The target was a glyoxalase family protein from Erwiniaceae, and the starting design was an 80-residue minibinder. All structures and binding effects described here came from computational prediction, not from experiment.

Target sequence: MLSYLYISARNVAASGLFYDAVLSPAGYLQVIAGDQIFFYPPTGGVTLCISRPWNGGEAVAGNGGMPAIQVQSRRCVNAIYTAGLRTGGSHAGRPGARARQNRIFYMAYLRDPAGNKIAFFCNTAPEGEGPV

Starting design: MAKKKSKKRRYTLVIRRADSPEPEFEIRMEAENLEEALKQALPVVDFFLDFTGFPPGELYIIDIYENGKLVKAYVYKPKA

Structure prediction before any mutation:
């Protein structure tokens, strides 16, 4: 079981604004500790730490790294995507249905201000979800 | 579909050692009231105190701000 994940930032405050915007709709709580910002997950998730690289060097997005965060609904995926674009993120794949083996997910992809790729998804047709 | 009146308030919980004015960390959240905010926050407090490797037996103060105004302070002793 993965407990926490560090995500590199060039500017912790800028990345913090992005992650607050995309994670608050998913129920994450912001925790500020010194020069790091953590996002504590809802039930069953992974704590995310927004931090500068430990070695003091420039933050660089890891090639091929992409955490995927499950959220409650298609509406939540859409809201996250829009909020990310408005808070210093860039698109990496618009919200839409994606087939993965024998399952269909509703997914969106963003890059954070440091260029890290992150995915947000829900299983198809959660209760209470309206049309996309 | 039951419509529950959602009066979310902004809470900031500042956790500090009882013998220090310097914050260890703070939690920012929304909740309907102080009781709900504290209930949601305490597992987070325990996680981050453990994560930072706090000494056993230390006492902490949780200062609770509601919409930017200090409304309560609790003495908190983490479980071992």
């Amino acid at each position: 079981m993965l407990s926490y994940l560090y995500i590199s930032a060039r500017n912790v405050a800028a990345s913090g604004l992005f992650y607050d915007a995309v994670l608050s709709p998913a129920g994450y709580l912001q925790v500020i500790a010194g020069d790091q910002i953590f996002f504590y997950p809802p039930t069953g998730g992974v704590t995310l730490c927004i931090s500068r690289p430990w070695n003091g060097g420039e933050a660089v997005a890891g090639n091929g790294g992409m955490p995927a965060i499950q959220v409650q609904s298609r509406r939540c995926v859409n809201a996250i995507y829009t909020a990310g674009l408005r808070t210093g993120g860039s698109h990496a794949g618009r919200p839409g249905a994606r087939a993965r083996q024998n399952r269909i997910f509703y997914m969106a992809y963003l890059r954070d201000p440091a260029g890290n790729k992150i995915a947000f998804f829900c299983n198809t047709a959660p209760e209470g979800e309206g049309p996309v | 579909m039951a419509k529950k009146k959602s009066k979310k308030r902004r809470y900031t919980l500042v956790i500090r050692r009882a013998d220090s004015p310097e914050p260890e960390f703070e939690i920012r959240m929304e909740a309907e009231n102080l009781e709900e905010a504290l209930k949601q926050a305490l597992p987070v407090v325990d996680f981050f105190l453990d994560f930072t490797g706090f000494p056993p037996g230390e006492l902490y103060i949780i200062d609770i701000y509601e919409n930017g105004k200090l409304v309560k302070a609790y003495v908190y002793k983490p479980k071992a």

The binder's second strand lay alongside a target strand, with backbone hydrogen bonds from binder E26 to target I32 and from binder R28 to target Q30. Binder F25, I27 and M29 rested against target L29, V31 and A33, while the E26 and R28 side chains touched target I32. From the binder's first helix, V44, F47, F48 and F51 covered a largely nonpolar surface formed by target Y4, V31, F38, Y40 and T47.

Each design was compared with the template, the best design up to that point. Changes always refer to binder residues.

## Design 1

Carrying F25→K/R28→T, the binder was predicted to attach far less firmly. No reliable binding arrangement emerged, so new contacts could not be read. Lysine put a charge where phenylalanine had covered nonpolar target V31 and A33, and threonine shortened a side chain that had reached target I32. Either could have contributed, and the starting design remained the template.

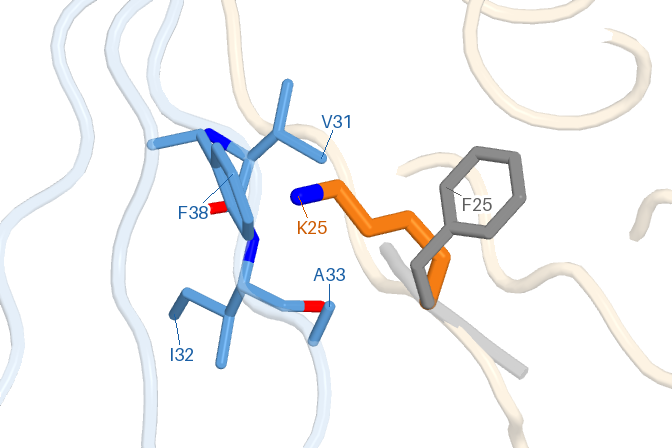
F25→K laid onto the earlier pose near target V31, I32, A33 and F38, with the old side chain gray, the new one orange and target residues blue. Throughout, dashed lines are the polar contacts of just the one model drawn; some don't hold up in repeat predictions, and the text doesn't count them.

## Design 2

Here V44→A/F47→Y was examined, and predicted binding was enhanced. Both helix positions kept their partners: A44 met target Y40, and Y47 met target Y40 and T47. Binder I27 also gained contact with target L29. The smaller residue at 44 may have let the helix settle more comfortably, although the two changes were not separated. This design became the template.

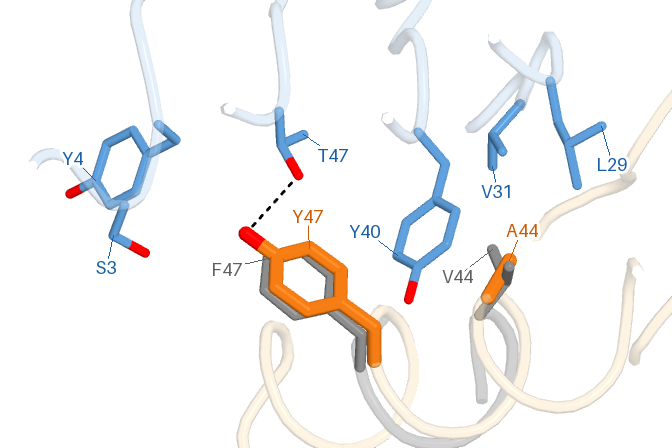
V44→A and F47→Y with target L29, V31, Y40 and T47.

## Design 3

The computed effect of E26→Q/R28→F/A41→S/A44→G on affinity was detrimental. Both backbone hydrogen bonds survived, and F28 lay against target Q30 as well as I32, but the Q26 side chain no longer rested on I32. S41, like alanine, only grazed target L29. Glycine at 44 gave up most of the contact with target Y40 and, being a poor helix former, may also have loosened the helix.

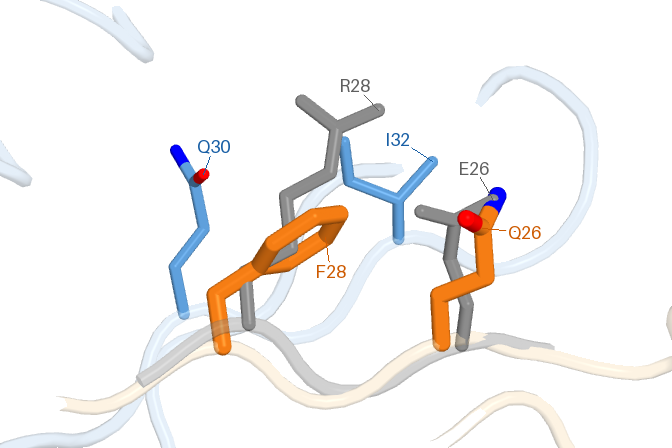
E26→Q and R28→F beside target Q30 and I32.

## Design 4

After E24→Q/F25→L, modelled binding appeared essentially unchanged. Q24 stayed peripheral, brushing target I32, A33 and G34. L25 kept contact with target A33 but not V31, while binder F48 gained target T47. A smaller hydrophobic residue thus seemed tolerable at 25 in this pairing, but the template was retained.

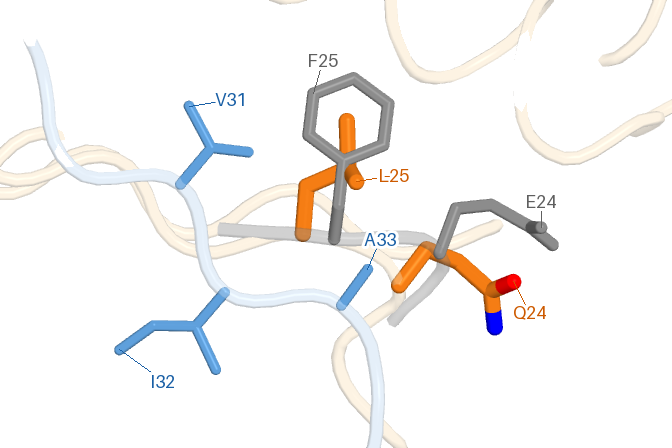
E24→Q and F25→L near target V31, I32 and A33.

## Design 5

With E26→Y/A41→V, the binder was expected to hold the target less firmly. Y26 preserved both the backbone hydrogen bond and the side-chain contact with target I32, and V41 remained at the margin of target L29. The contacts did not explain the decline, and the changes were dropped.

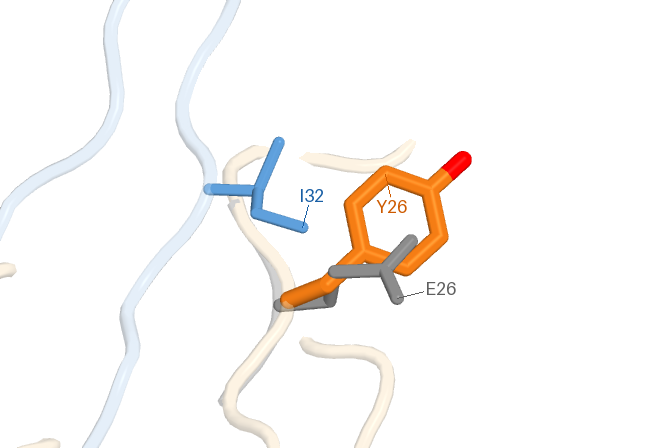
E26→Y next to target I32.

## Design 6

This design tested I27→F/Q40→L, which greatly diminished predicted binding. F27 kept target V31 but lost L29, and binder M29 lost L29 as well. L40 made no more than the glancing contact with that leucine that glutamine had made. The aromatic ring at 27 may have been too bulky for the space between the paired strands and the helix.

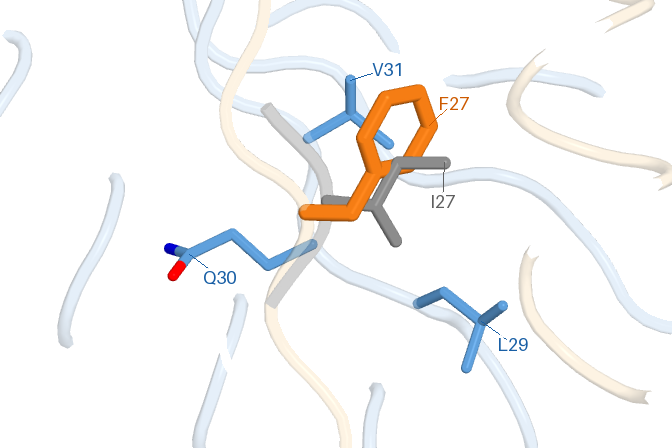
I27→F with target L29, Q30 and V31.

## Design 7

For E26→K/I27→V/R28→L/A41→F, the expected effect on affinity was strongly detrimental. The strand pairing persisted, V27 still met target L29 and V31, and L28 still met target I32. K26 lost the side-chain contact with I32, and F41 had no lasting contact with the target. These modest differences hardly accounted for so large a decline, though replacing a helix alanine with phenylalanine may have strained the binder's own fold.

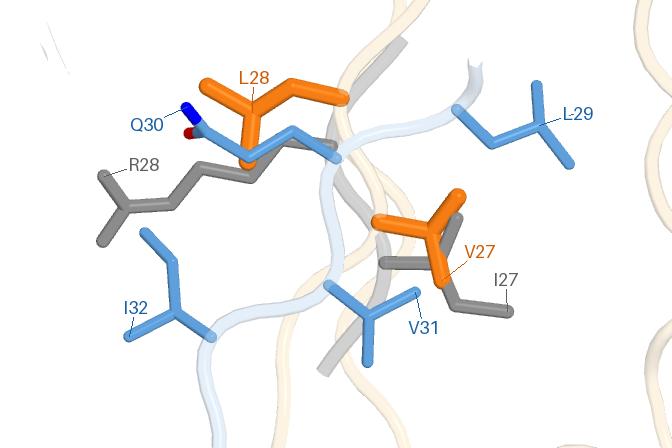
I27→V and R28→L beside target L29, Q30, V31 and I32.

## Design 8

Binding after F25→M/P43→D was reduced, according to the prediction. No contact loss explained this: M25 still covered target V31 and A33, D43 met target Y40 more fully than proline had, and binder F48 gained target T47. A flexible methionine or a carboxylate against an aromatic ring may each have carried a cost.

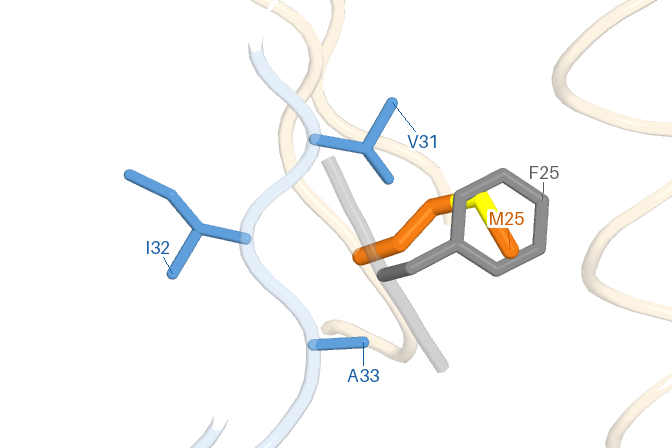
F25→M near target V31, I32 and A33.

## Design 9

Carrying F25→I/M29→V/A44→I/F48→M, the binder was predicted to attach much more weakly. I25 only skimmed target V31, I32 and A33, and V29 only skimmed target L29. I44 kept target Y40, whereas M48 lost it while holding V31 and F38. Binder R28 gained a hydrogen bond to target Q30 but left I32, and binder I27 left target L29. Nonpolar contact had thinned along the strand, which plausibly outweighed the added bond.

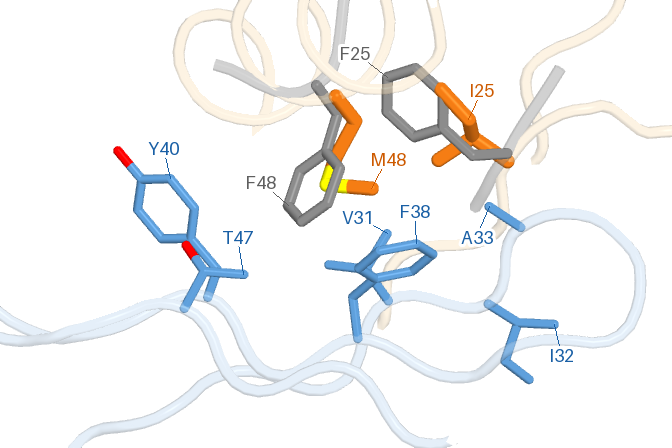
F25→I and F48→M with target V31, A33, F38 and Y40.

## Design 10

Here A44→I/Y47→N was examined, and computed binding was diminished. I44 reached target L29 in addition to Y40, but binder I27 lost both target L29 and V31, suggesting that the larger helix residue had displaced it. N47 formed a hydrogen bond to target Y40 yet no longer reached T47. Neither that bond nor a new contact between binder F48 and target A33 appeared to compensate.

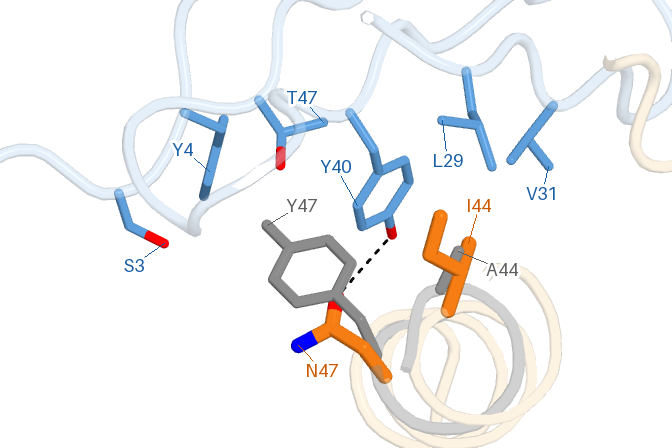
A44→I and Y47→N with target L29, V31, Y40 and T47.

## Design 11

The predicted effect of R28→F/Y47→F on affinity was beneficial. F28 kept the backbone hydrogen bond to target Q30 and spread its ring over Q30 and I32. F47 met target Y40 and T47 just as tyrosine had, so the hydroxyl seemed dispensable. Binder P43 settled against target Y40, while binder E26 lost its side-chain contact with target I32. Both changes entered the template. Since F28 had also appeared in design 3, that decline more likely arose from the accompanying changes.

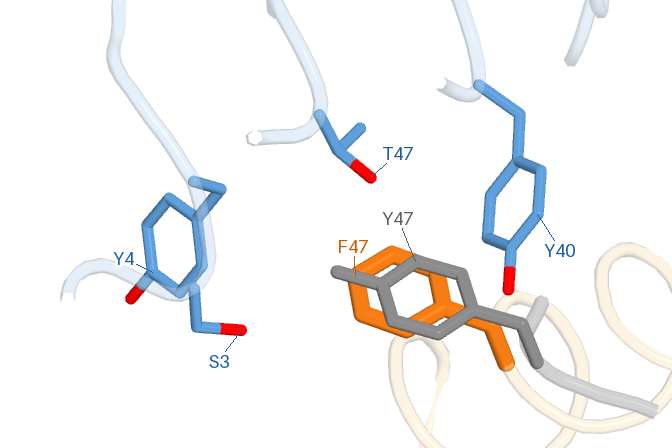
Y47→F near target S3, Y4, Y40 and T47.

## Design 12

After E26→G/F28→R/M29→F/Q40→D, modelled binding was sharply reduced. Both backbone hydrogen bonds remained, but R28 did not reproduce the ring's contacts with target Q30 and I32. F29 still met target L29, and D40 remained at its fringe. Lost side-chain coverage, together with a glycine likely to destabilize the strand, offered a possible explanation.

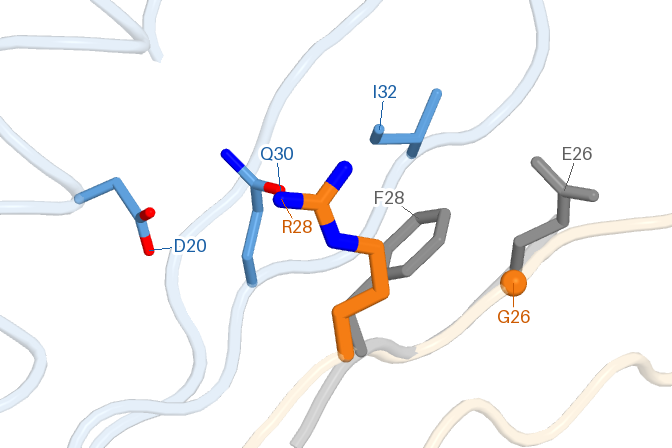
E26→G and F28→R with target D20, Q30 and I32.

## Design 13

With A44→F/F48→R, the binder was expected to attach far less firmly, and it could not be placed on the target with confidence. Phenylalanine added considerable bulk where alanine had sat against target Y40. Arginine brought a charge to the hydrophobic patch of target V31, F38 and Y40. Crowding and charge burial were both plausible causes.

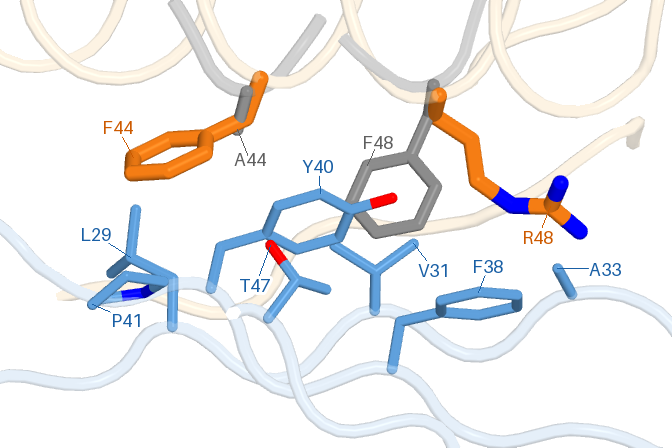
A44→F and F48→R with target V31, F38, Y40 and T47.

## Design 14

This design tested T12→V/I27→V/V45→I/F48→M, which enhanced predicted binding. The target contacts did not explain the gain: V27 kept target V31 but lost L29, and M48 kept target V31 and F38 but lost Y40. V12, in the first strand, and I45, in the helix, made no sustained target contact and may have acted through the binder's own packing. All four changes were carried into the template. V27 and M48 had appeared in designs 7 and 9, respectively, so their value evidently depended on context.

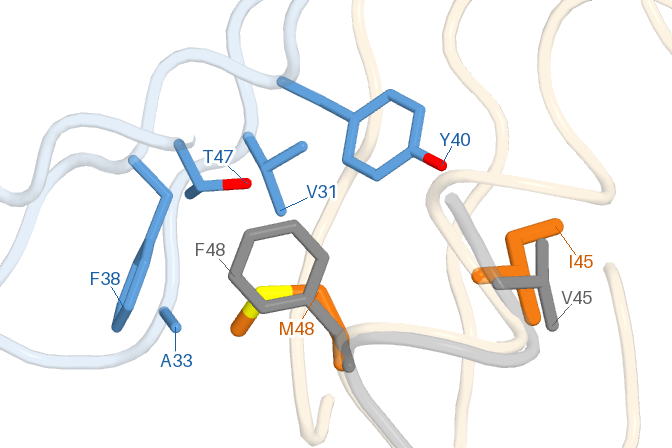
V45→I and F48→M near target V31, F38 and Y40.

## Design 15

For F25→Y/V27→D/F28→Y/Q40→K, the computed effect on affinity was severely detrimental, and no dependable complex was obtained. All four changes added polarity or charge. Aspartate at 27 was the likeliest liability, since it replaced a hydrophobic contact with target V31 and is poorly suited to strands, but it was not tested alone.

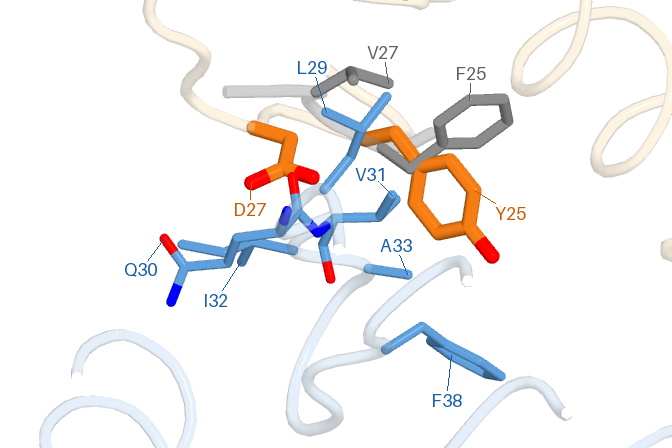
F25→Y and V27→D laid onto the earlier pose near target L29, V31 and A33.

## Design 16

Predicted binding after K69→R/Y76→H appeared about the same. Both positions lay in the binder's fourth strand and had no stable contact with the target before or after. Binder F28 lost its side-chain contact with target Q30 at no evident cost. The template was kept.

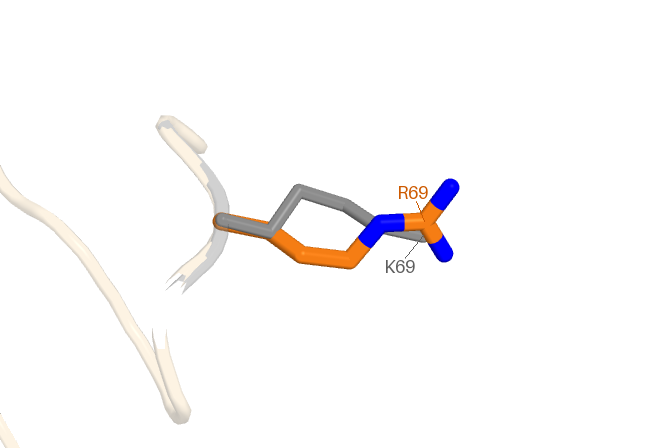
K69→R, with no target residue close enough to be drawn.

## Design 17

Carrying A44→V/F47→L, the binder was predicted to hold the target much less firmly. V44 touched target L29 as well as Y40, and binder M48 gained target Y40. However, L47 did not reach target T47, and binder P43 lost target Y40. As in design 10, a larger residue at 44 was paired with removal of the ring at 47, so the helix may again have been seated less well.

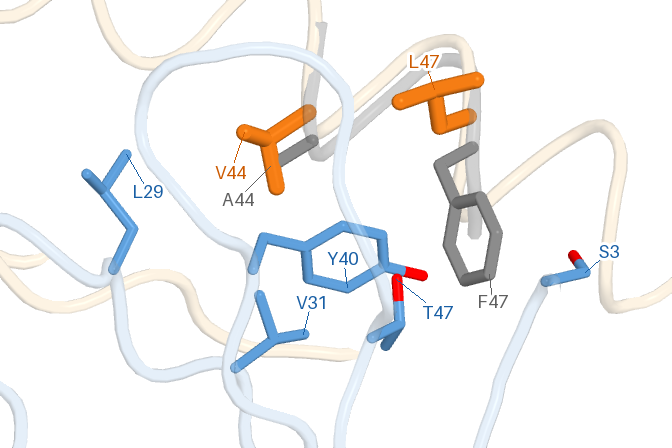
A44→V and F47→L with target L29, V31, Y40 and T47.

## Design 18

Here E35→A/T52→F was examined, and modelled binding was largely unaffected. Helix position 35 stayed out of the interface. F52 reached target A33, with which threonine had made no steady contact, but this extra nonpolar contact brought no discernible benefit. Neither change was adopted.

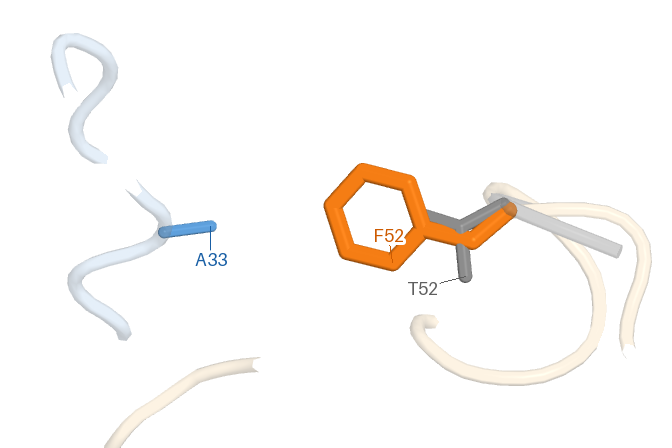
T52→F beside target A33.

## Design 19

The expected effect of E24→L/A41→I/P43→M/F51→Y on affinity was strongly detrimental, and the binder's placement became uncertain. In the template, F51 had nestled among target Y4, Y6 and F38, where an added hydroxyl might have lacked room or a partner. The other changes enlarged A41 near target L29, replaced the proline against target Y40, and removed a charge beside target A33 and G34. No single cause could be assigned.

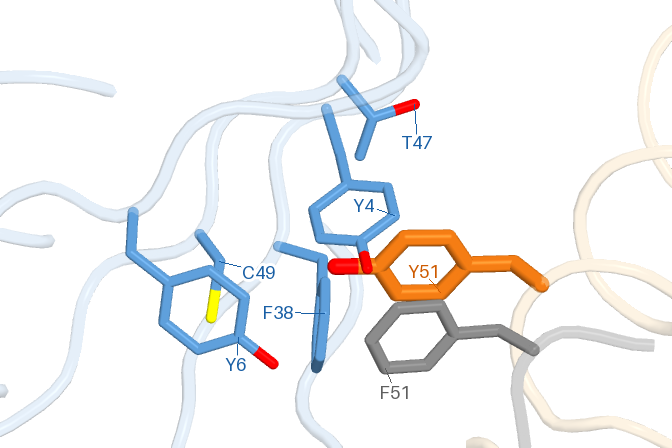
F51→Y with target Y4, Y6 and F38.

## The final design

Design 14 was the best overall. Its interface was modelled with confidence, and it was predicted to bind far better than the starting design. Its net changes were T12→V/I27→V/R28→F/V44→A/V45→I/F48→M, position 47 having returned to phenylalanine.

Final sequence: MAKKKSKKRRYVLVIRRADSPEPEFEVFMEAENLEEALKQALPAIDFMLDFTGFPPGELYIIDIYENGKLVKAYVYKPKA

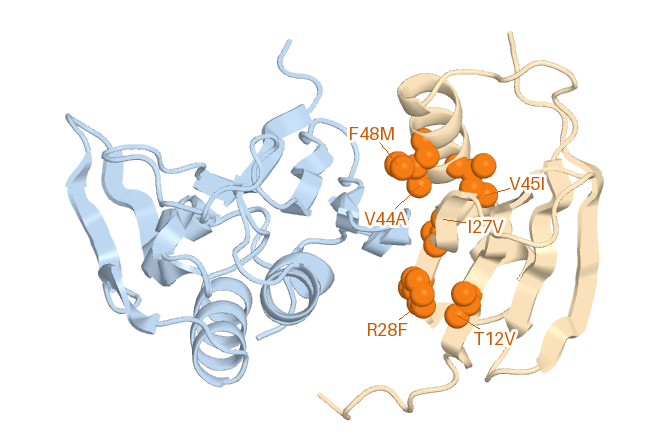
The final complex, with the target pale blue, the binder pale orange and side chains that differ from the start shown as orange spheres.

The predictions favored a binder strand hydrogen-bonded through the backbone of positions 26 and 28 to target I32 and Q30, and supported by hydrophobic side chains. These were phenylalanine at 25 over target V31 and A33 (leucine was tolerated), valine or isoleucine at 27 against target V31, and phenylalanine at 28 over target Q30 and I32.

On the binder helix, they favored proline at 43 and alanine at 44 against target Y40, and an aromatic ring at 47 spanning target Y40 and T47. Methionine or phenylalanine suited position 48, over target V31 and F38, and phenylalanine was retained at 51, among target Y4, Y6 and F38.

The predictions disfavored designs with charge at binder positions 25, 27 or 48, a ring at 27, no ring at 47, or glycine or added bulk in place of A44. Every design that replaced binder E26, M29, Q40 or A41 also fared worse. Because changes always came in groups, these preferences remained inferences, but well-fitted nonpolar side chains generally appeared to matter more than additional contacts or hydrogen bonds.